Designing a minibinder against a Bacillota response regulator

The target is a response regulator from a Bacillota bacterium: MNSTCVVIAEDNFVLRRVVVDYLATFGINCIETETAAETWLALKTSPVDVLVLDLILSSDKLMFSTIERMQKDSGLRDIPIIVTSAYSSDALAVADKEGCLKACFFLQKPYDLSQLRYAIIRAVSSSRKPMAPCVG

The starting binder is: NPPGTREYLEELLLRLVRAALRHAEDAQEAFREAKRVARELGMGEEEFMRLLREAIRREGATPEEARAILRSIRRYFRQ

Modelled complex:
């Protein structure tokens, strides 16, 4: 009976909205964010089960600090993160000085919508945190 | 097809649908260009959405995918 609550952090409005509407057809509730600040606020104020994070939300800004901050927060560190990027995981590993991506799931663009849905399902099943309804 | 034609718009809509189904970076650009061209042609929402539905059909989207694309694009066409 519990529905999954997912933050979709993506500033490409077409991609973000298509994802949100697609996941809704499977009973997955989404919170949309476009910036690091919005993402942090959503994580702190809602019972989020999964973060889907475009690594580049603003032109040329990498979101490593958001991931690192979550990993240090006792309330957020157990939330699985699916990192999405047009860059490969190997290329991103060069830029990831703190190694924060090692604890994240990864989905390289382009990907099929079903691949994202299955990644979310996999991420939730690997989590020990109780799922809670997403108020949208 | 030459820019600013209905045929060009149809090509843009196929590109938009493919990008949306594959979560490809160019979805937003394809949509912005399609909207611009539709405006240049004097095309209203109903005709634009009719062409989009045809592009979705041609790309073989599932009912869930089709619904998501239609709902998302209608929202942003109105803006």
């Amino acid at each position: 009976m519990n529905s999954t609550c997912v933050v979709i952090a993506e500033d490409n409005f077409v991609l973000r909205r298509v994802v949100v509407d697609y996941l809704a057809t499977f009973g997955i509730n989404c919170i949309e964010t476009e910036t690091a600040a919005e993402t942090w606020l959503a994580l702190k104020t809602s019972p989020v089960d999964v973060l889907v994070l475009d690594l580049i939300l603003s032109s040329d800004k990498l979101m490593f600090s958001t991931i690192e901050r979550m990993q240090k927060d006792s309330g957020l560190r157990d939330i699985p993160i699916i990192v999405t990027s047009a860059y490969s995981s190997d290329a991103l590993a060069v830029a990831d000085k703190e190694g924060c991506l090692k604890a994240c799931f990864f989905l390289q663009k382009p990907y099929d919508l079903s691949q994202l849905r299955y990644a979310i399902i996999r991420a939730v099943s690997s989590s020990r945190k109780p799922m809670a309804p997403c108020v949208g | 097809n030459p820019p600013g034609t209905r045929e060009y718009l149809e090509e843009l809509l196929l590109r938009l649908v493919r990008a949306a189904l594959r979560h490809a970076e160019d979805a937003q650009e394809a949509f912005r260009e399609a909207k611009r061209v539709a405006r240049e042609l004097g095309m209203g929402e109903e005709e634009f959405m009719r062409l989009l539905r045809e592009a979705i059909r041609r790309e073989g989207a599932t009912p869930e995918e089709a619904r998501a694309i239609l709902r998302s694009i209608r929202r942003y066409f109105r803006q």

Every structure and binding effect described here is computed, and none has been measured.

We begin with E65→K, in the binder's fourth helix, where the glutamate rests against target Y22 and L113. This mutant is predicted to bind worse. The model cannot place it reliably, and since the glutamate had no salt bridge to lose, the contacts leave the cause unclear.

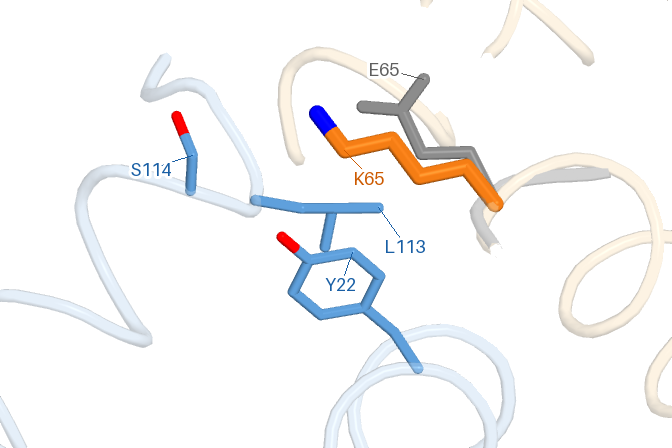
E65→K overlaid on the earlier pose near target Y22 and L113, with the old side chain gray, the new one orange and target residues blue. Here and below, any dashes link polar atoms that lie close in one sampled model; the description keeps to bonds found in a majority of the models.

Next is R22→W, in the first helix. The arginine forms a salt bridge with target D112 and a backbone hydrogen bond with Y111. The edit is expected to hurt. No dependable pose emerges, perhaps because tryptophan offers the aspartate no positive charge.

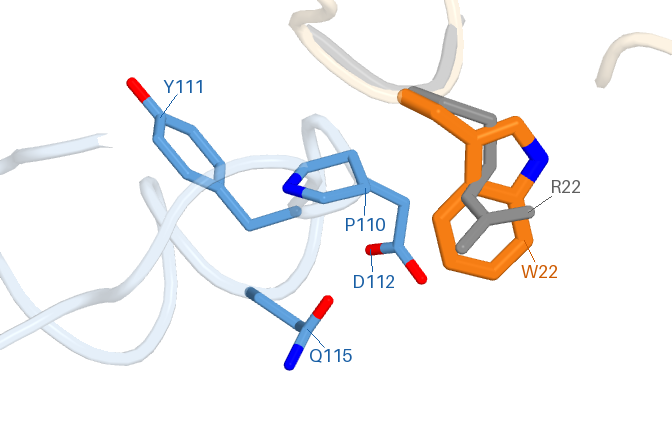
R22→W beside target P110, Y111 and D112.

In the second helix, Q28→T shortens a glutamine that touches target N12 and F13 and hydrogen-bonds to the F13 backbone. Predicted binding is essentially unchanged. Threonine still touches F13 and bonds to N12 and the V14 backbone, although binder E25 stops packing against target K109. One polar arrangement seems to substitute for another, and we keep glutamine.

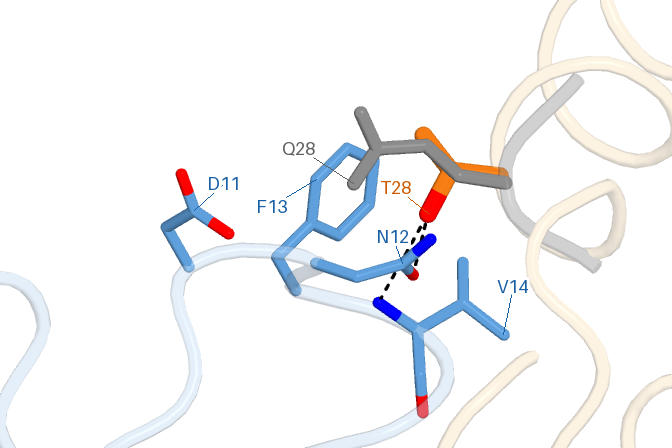
Q28→T with target N12, F13 and V14.

H23→F takes us to the loop between the binder's first two helices. The histidine lies against target L15, K109 and Y111, bonding to Y111 through both backbone and side chain. By the model, the mutant is less likely to bind. Its placement is uncertain, but phenylalanine lacks histidine's hydrogen-bonding ring nitrogens, which may matter here.

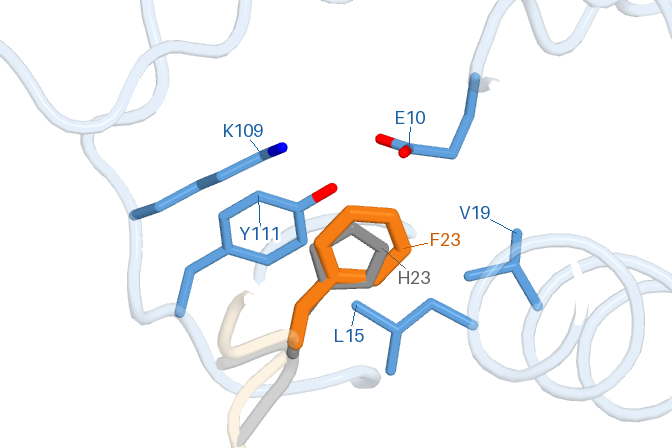
H23→F among target E10, L15, K109 and Y111.

Now consider E25→K, early in the second helix. This glutamate pairs with target K109, while its backbone bonds to N12. The reversal is predicted to be harmful. There is no trustworthy pose, but replacing a salt bridge with two neighboring positive charges is a plausible cause.

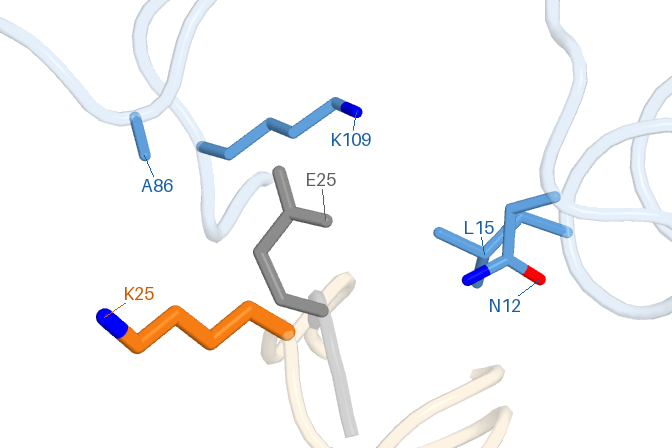
E25→K overlaid on the earlier pose near target N12 and K109.

A68→G removes a fourth-helix methyl group that sits against target D21 and Y22. Predicted binding is reduced, and the model no longer settles on a complex. Glycine probably gives up a snug contact and loosens the helix.

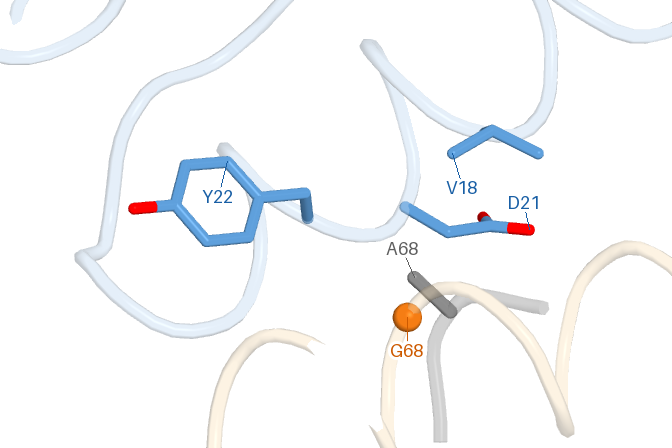
A68→G facing target V18, D21 and Y22.

R67→Y/A68→V enlarges that same alanine and replaces its neighbor, an arginine that only grazes target T25. The pair is expected to hurt. No clear pose results. Valine may crowd D21 and Y22, but we cannot separate its effect from the tyrosine's.

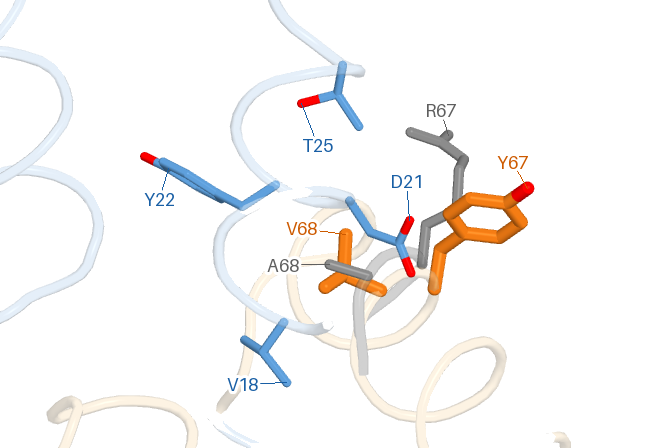
R67→Y/A68→V near target D21, Y22 and T25.

Back in the first helix, A19→E puts a charge where alanine just brushes target L15. The mutant is predicted to bind worse and has no reliable placement. So faint a contact does little to explain the result, and our current lead is still the starting design.

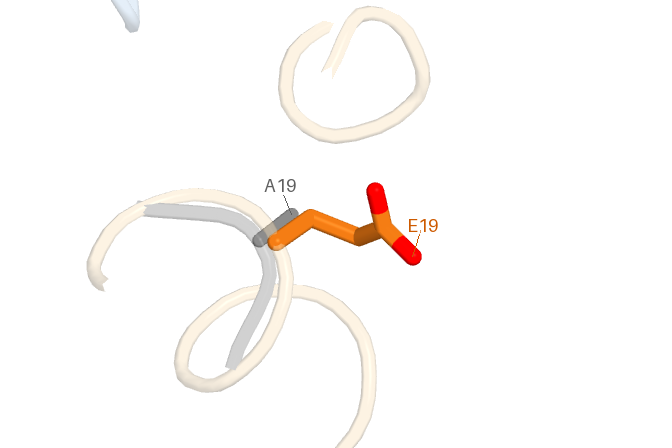
A19→E, with no target residue near enough to show.

One position along, A20→L enlarges an alanine that touches target V18. This edit is expected to help. Leucine reaches both V14 and V18, while binder A27 loses its contact with V14. Fuller coverage of these hydrophobic valines is the likely benefit, and the mutant becomes the current lead.

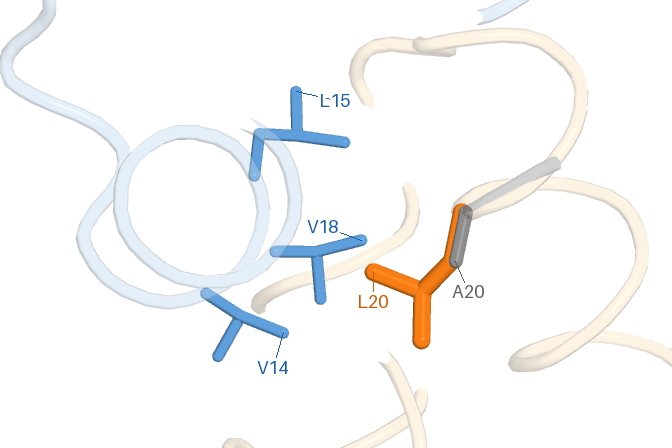
A20→L with target V14, L15 and V18.

D26→E lengthens a second-helix side chain that has no lasting contact with the target. Predicted binding is improved, so we carry the edit forward. Glutamate makes no steady contact either, leaving the gain unexplained by the interface. Its greater preference for helices is one possibility.

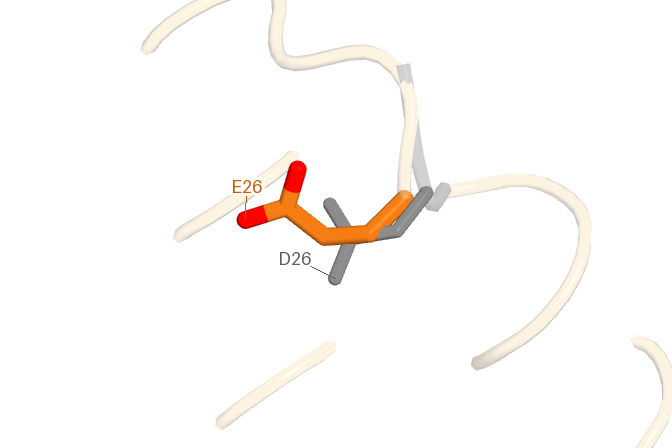
D26→E, with no target residue within drawing range.

Returning to the loop, A24→M replaces an alanine that skims target L15. The mutant is predicted to bind far worse than the current lead. With no credible pose to inspect, we can only suspect that the long methionine fits this turn poorly.

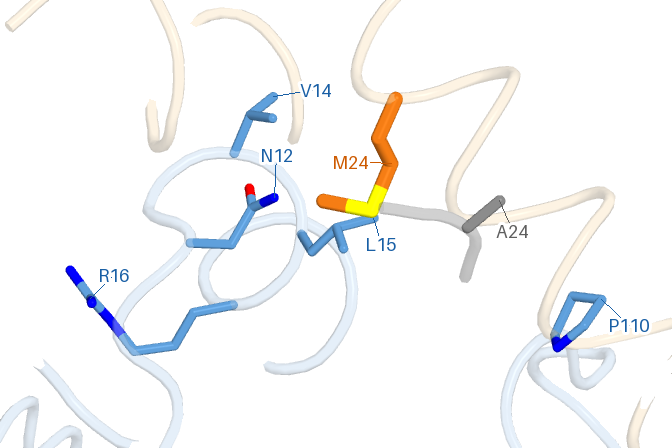
A24→M overlaid on the earlier pose near target N12, L15 and P110.

H23→Y/S72→F changes two sites. The histidine sits among target L15, K109 and Y111, while the fourth-helix serine touches R17 and V18 and hydrogen-bonds to the backbone there and to D21. Predicted binding is sharply reduced. The model finds no convincing complex, and either larger ring could be disrupting a close fit.

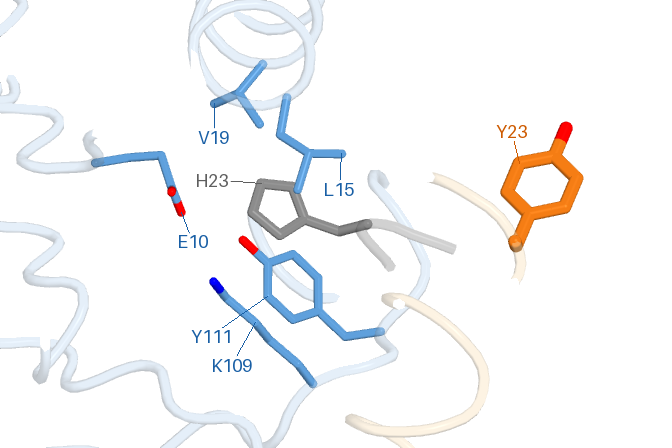
H23→Y overlaid on the earlier pose among target L15, K109 and Y111.

Further along the fourth helix, Y76→L replaces a tyrosine lying against target F13 and R17. By the model, this mutant is more likely to bind. Leucine keeps both contacts and adds V14, while binder Q28 gains target V14 and binder R32 gains target F13. The smaller side chain may let both helices settle closer. This is now the current lead.

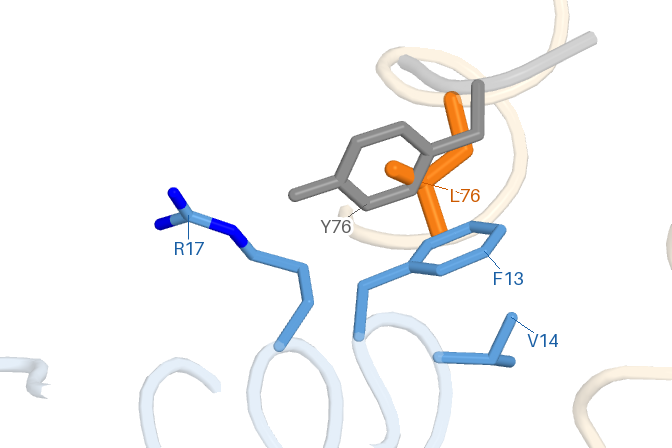
Y76→L against target F13, V14 and R17.

L76→W then puts a large ring in place of that leucine, which touches target F13, V14 and R17. The edit is expected to hurt badly. Tryptophan touches the same residues, but binder R32 loses target F13. As with tyrosine, bulk may hold the neighboring helix away, so the same contacts need not mean the same fit.

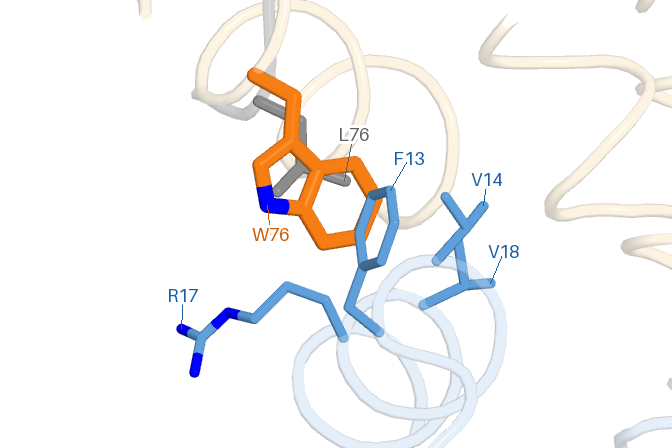
L76→W with target F13, V14, R17 and V18.

R32→K alters the second-helix arginine that leans on target F13. The swap is predicted to be harmless, with no clear gain. Lysine makes the same contact, suggesting that either long side chain will serve. Arginine stays.

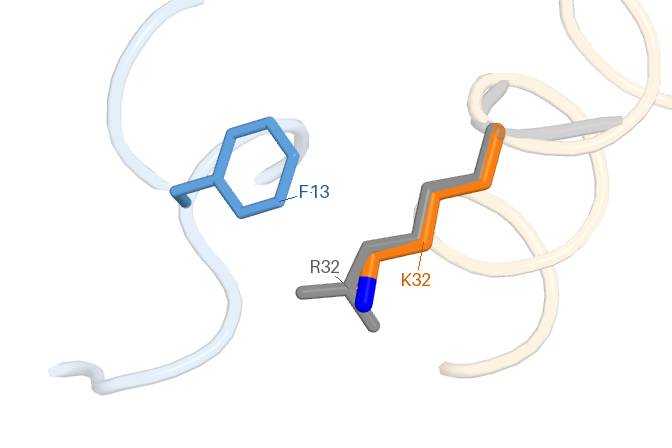
R32→K next to target F13.

H23→V tries a small, branched residue in place of the loop histidine, with its packing on target L15 and K109 and its bonds to Y111. This mutant is far less likely to bind, by the model, and its position is unresolved. Valine has neither a flat ring nor polar side-chain atoms, and the site probably needs both.

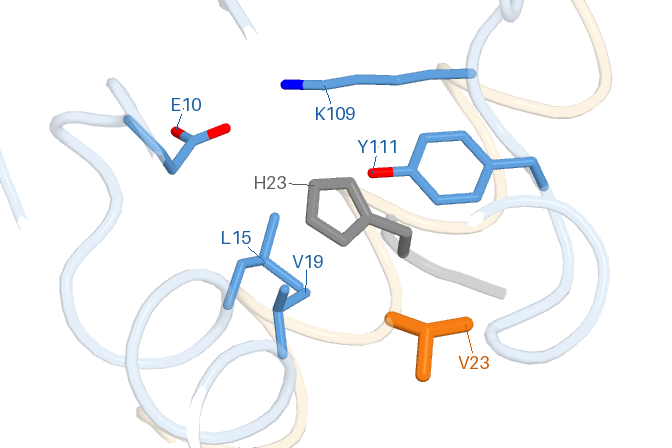
H23→V overlaid on the earlier pose among target L15, K109 and Y111.

S72→A removes the hydroxyl from the serine that contacts target R17, V18 and D21. Predicted binding is about the same. Alanine retains the packing on R17 and V18 and the backbone bond to D21, but loses the other hydrogen bonds. Small size may matter more here than the hydroxyl. We retain serine.

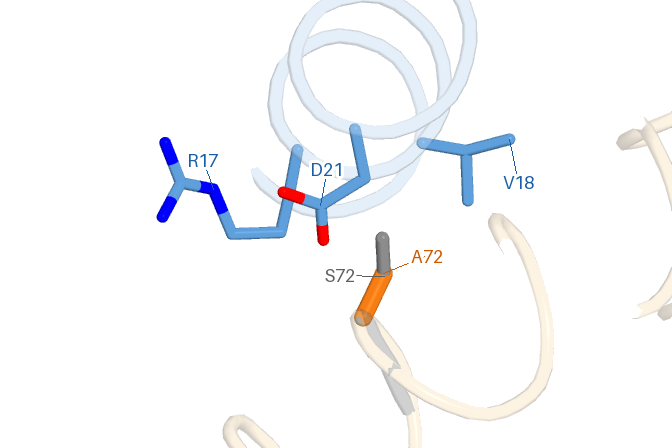
S72→A facing target R17, V18 and D21.

R22→E reverses the charge of the arginine that now rests on target P110, pairs with D112 and bonds to the Y111 backbone. The edit is predicted to be harmful. Only the backbone bond survives. Together with the tryptophan result, this suggests that a long, positive side chain suits this acidic stretch.

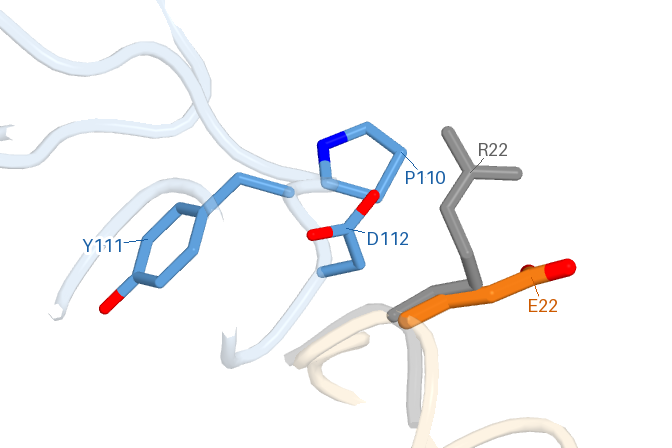
R22→E beside target P110, Y111 and D112.

L20→V/A24→I shrinks the leucine covering target V14 and V18 and enlarges the loop alanine that brushes L15. The mutant is predicted to bind better, and we keep both edits. V20 touches only target V18, while I24 packs against P110. Binder H23 gains a hydrogen bond to target E10, and binder A27 regains target V14. Lost are the backbone bond from H23 to target Y111, the Q28 contact with target V14, and the S72 bond to the target R17 backbone. The loop may be reseating, with branched isoleucine fitting where methionine apparently did not, but neither edit can be credited alone.

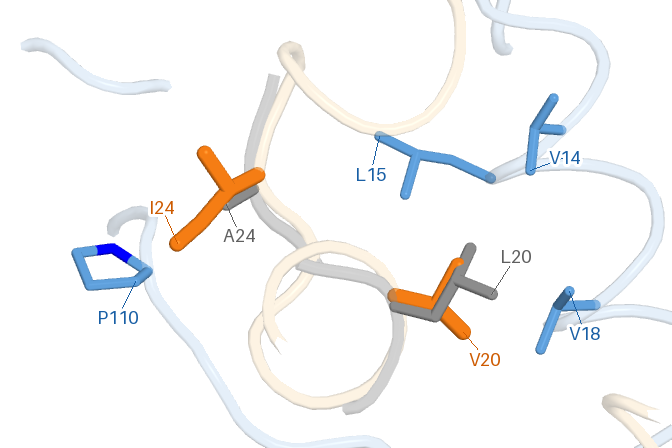
L20→V/A24→I with target V14, L15, V18 and P110.

That mutant is the best design overall. It carries A20→V/A24→I/D26→E/Y76→L, has a confidently modelled interface, and is predicted to bind far better than the starting design.

Its sequence is: NPPGTREYLEELLLRLVRAVLRHIEEAQEAFREAKRVARELGMGEEEFMRLLREAIRREGATPEEARAILRSIRRLFRQ

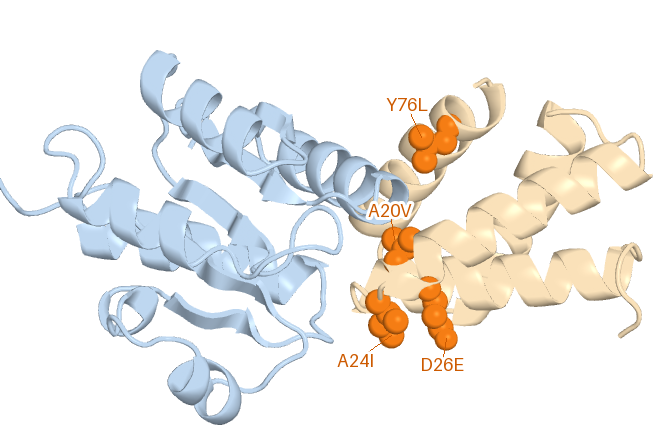
The final complex, with the target pale blue, the binder pale orange and side chains that differ from the start as orange spheres.

So what does this target want? On the hydrophobic patch formed by its F13, V14, L15 and V18, the predictions favor moderately sized aliphatic side chains: leucine at binder position 76, and leucine at 20 or valine there together with isoleucine at 24. Binder A27 and F31, which were never varied, complete that cover. At its edge, glutamine or threonine serves at 28, and arginine or lysine at 32.

Along the target's K109 to D112 loop, the predictions favor histidine at binder position 23, flanked by arginine at 22 and glutamate at 25, although the arginine's salt bridge is absent from the final model. Facing target R17 to Y22, they favor small residues, with alanine at 68 and serine or alanine at 72, along with glutamate at 65. Glutamate is also preferred to aspartate at 26, despite making no steady contact.

For predicted binding, the things to avoid are charge reversals at 22, 25 and 65, tryptophan at 22, replacement of H23, glutamate at 19, methionine at 24, glycine at 68 and large aromatic rings at 76.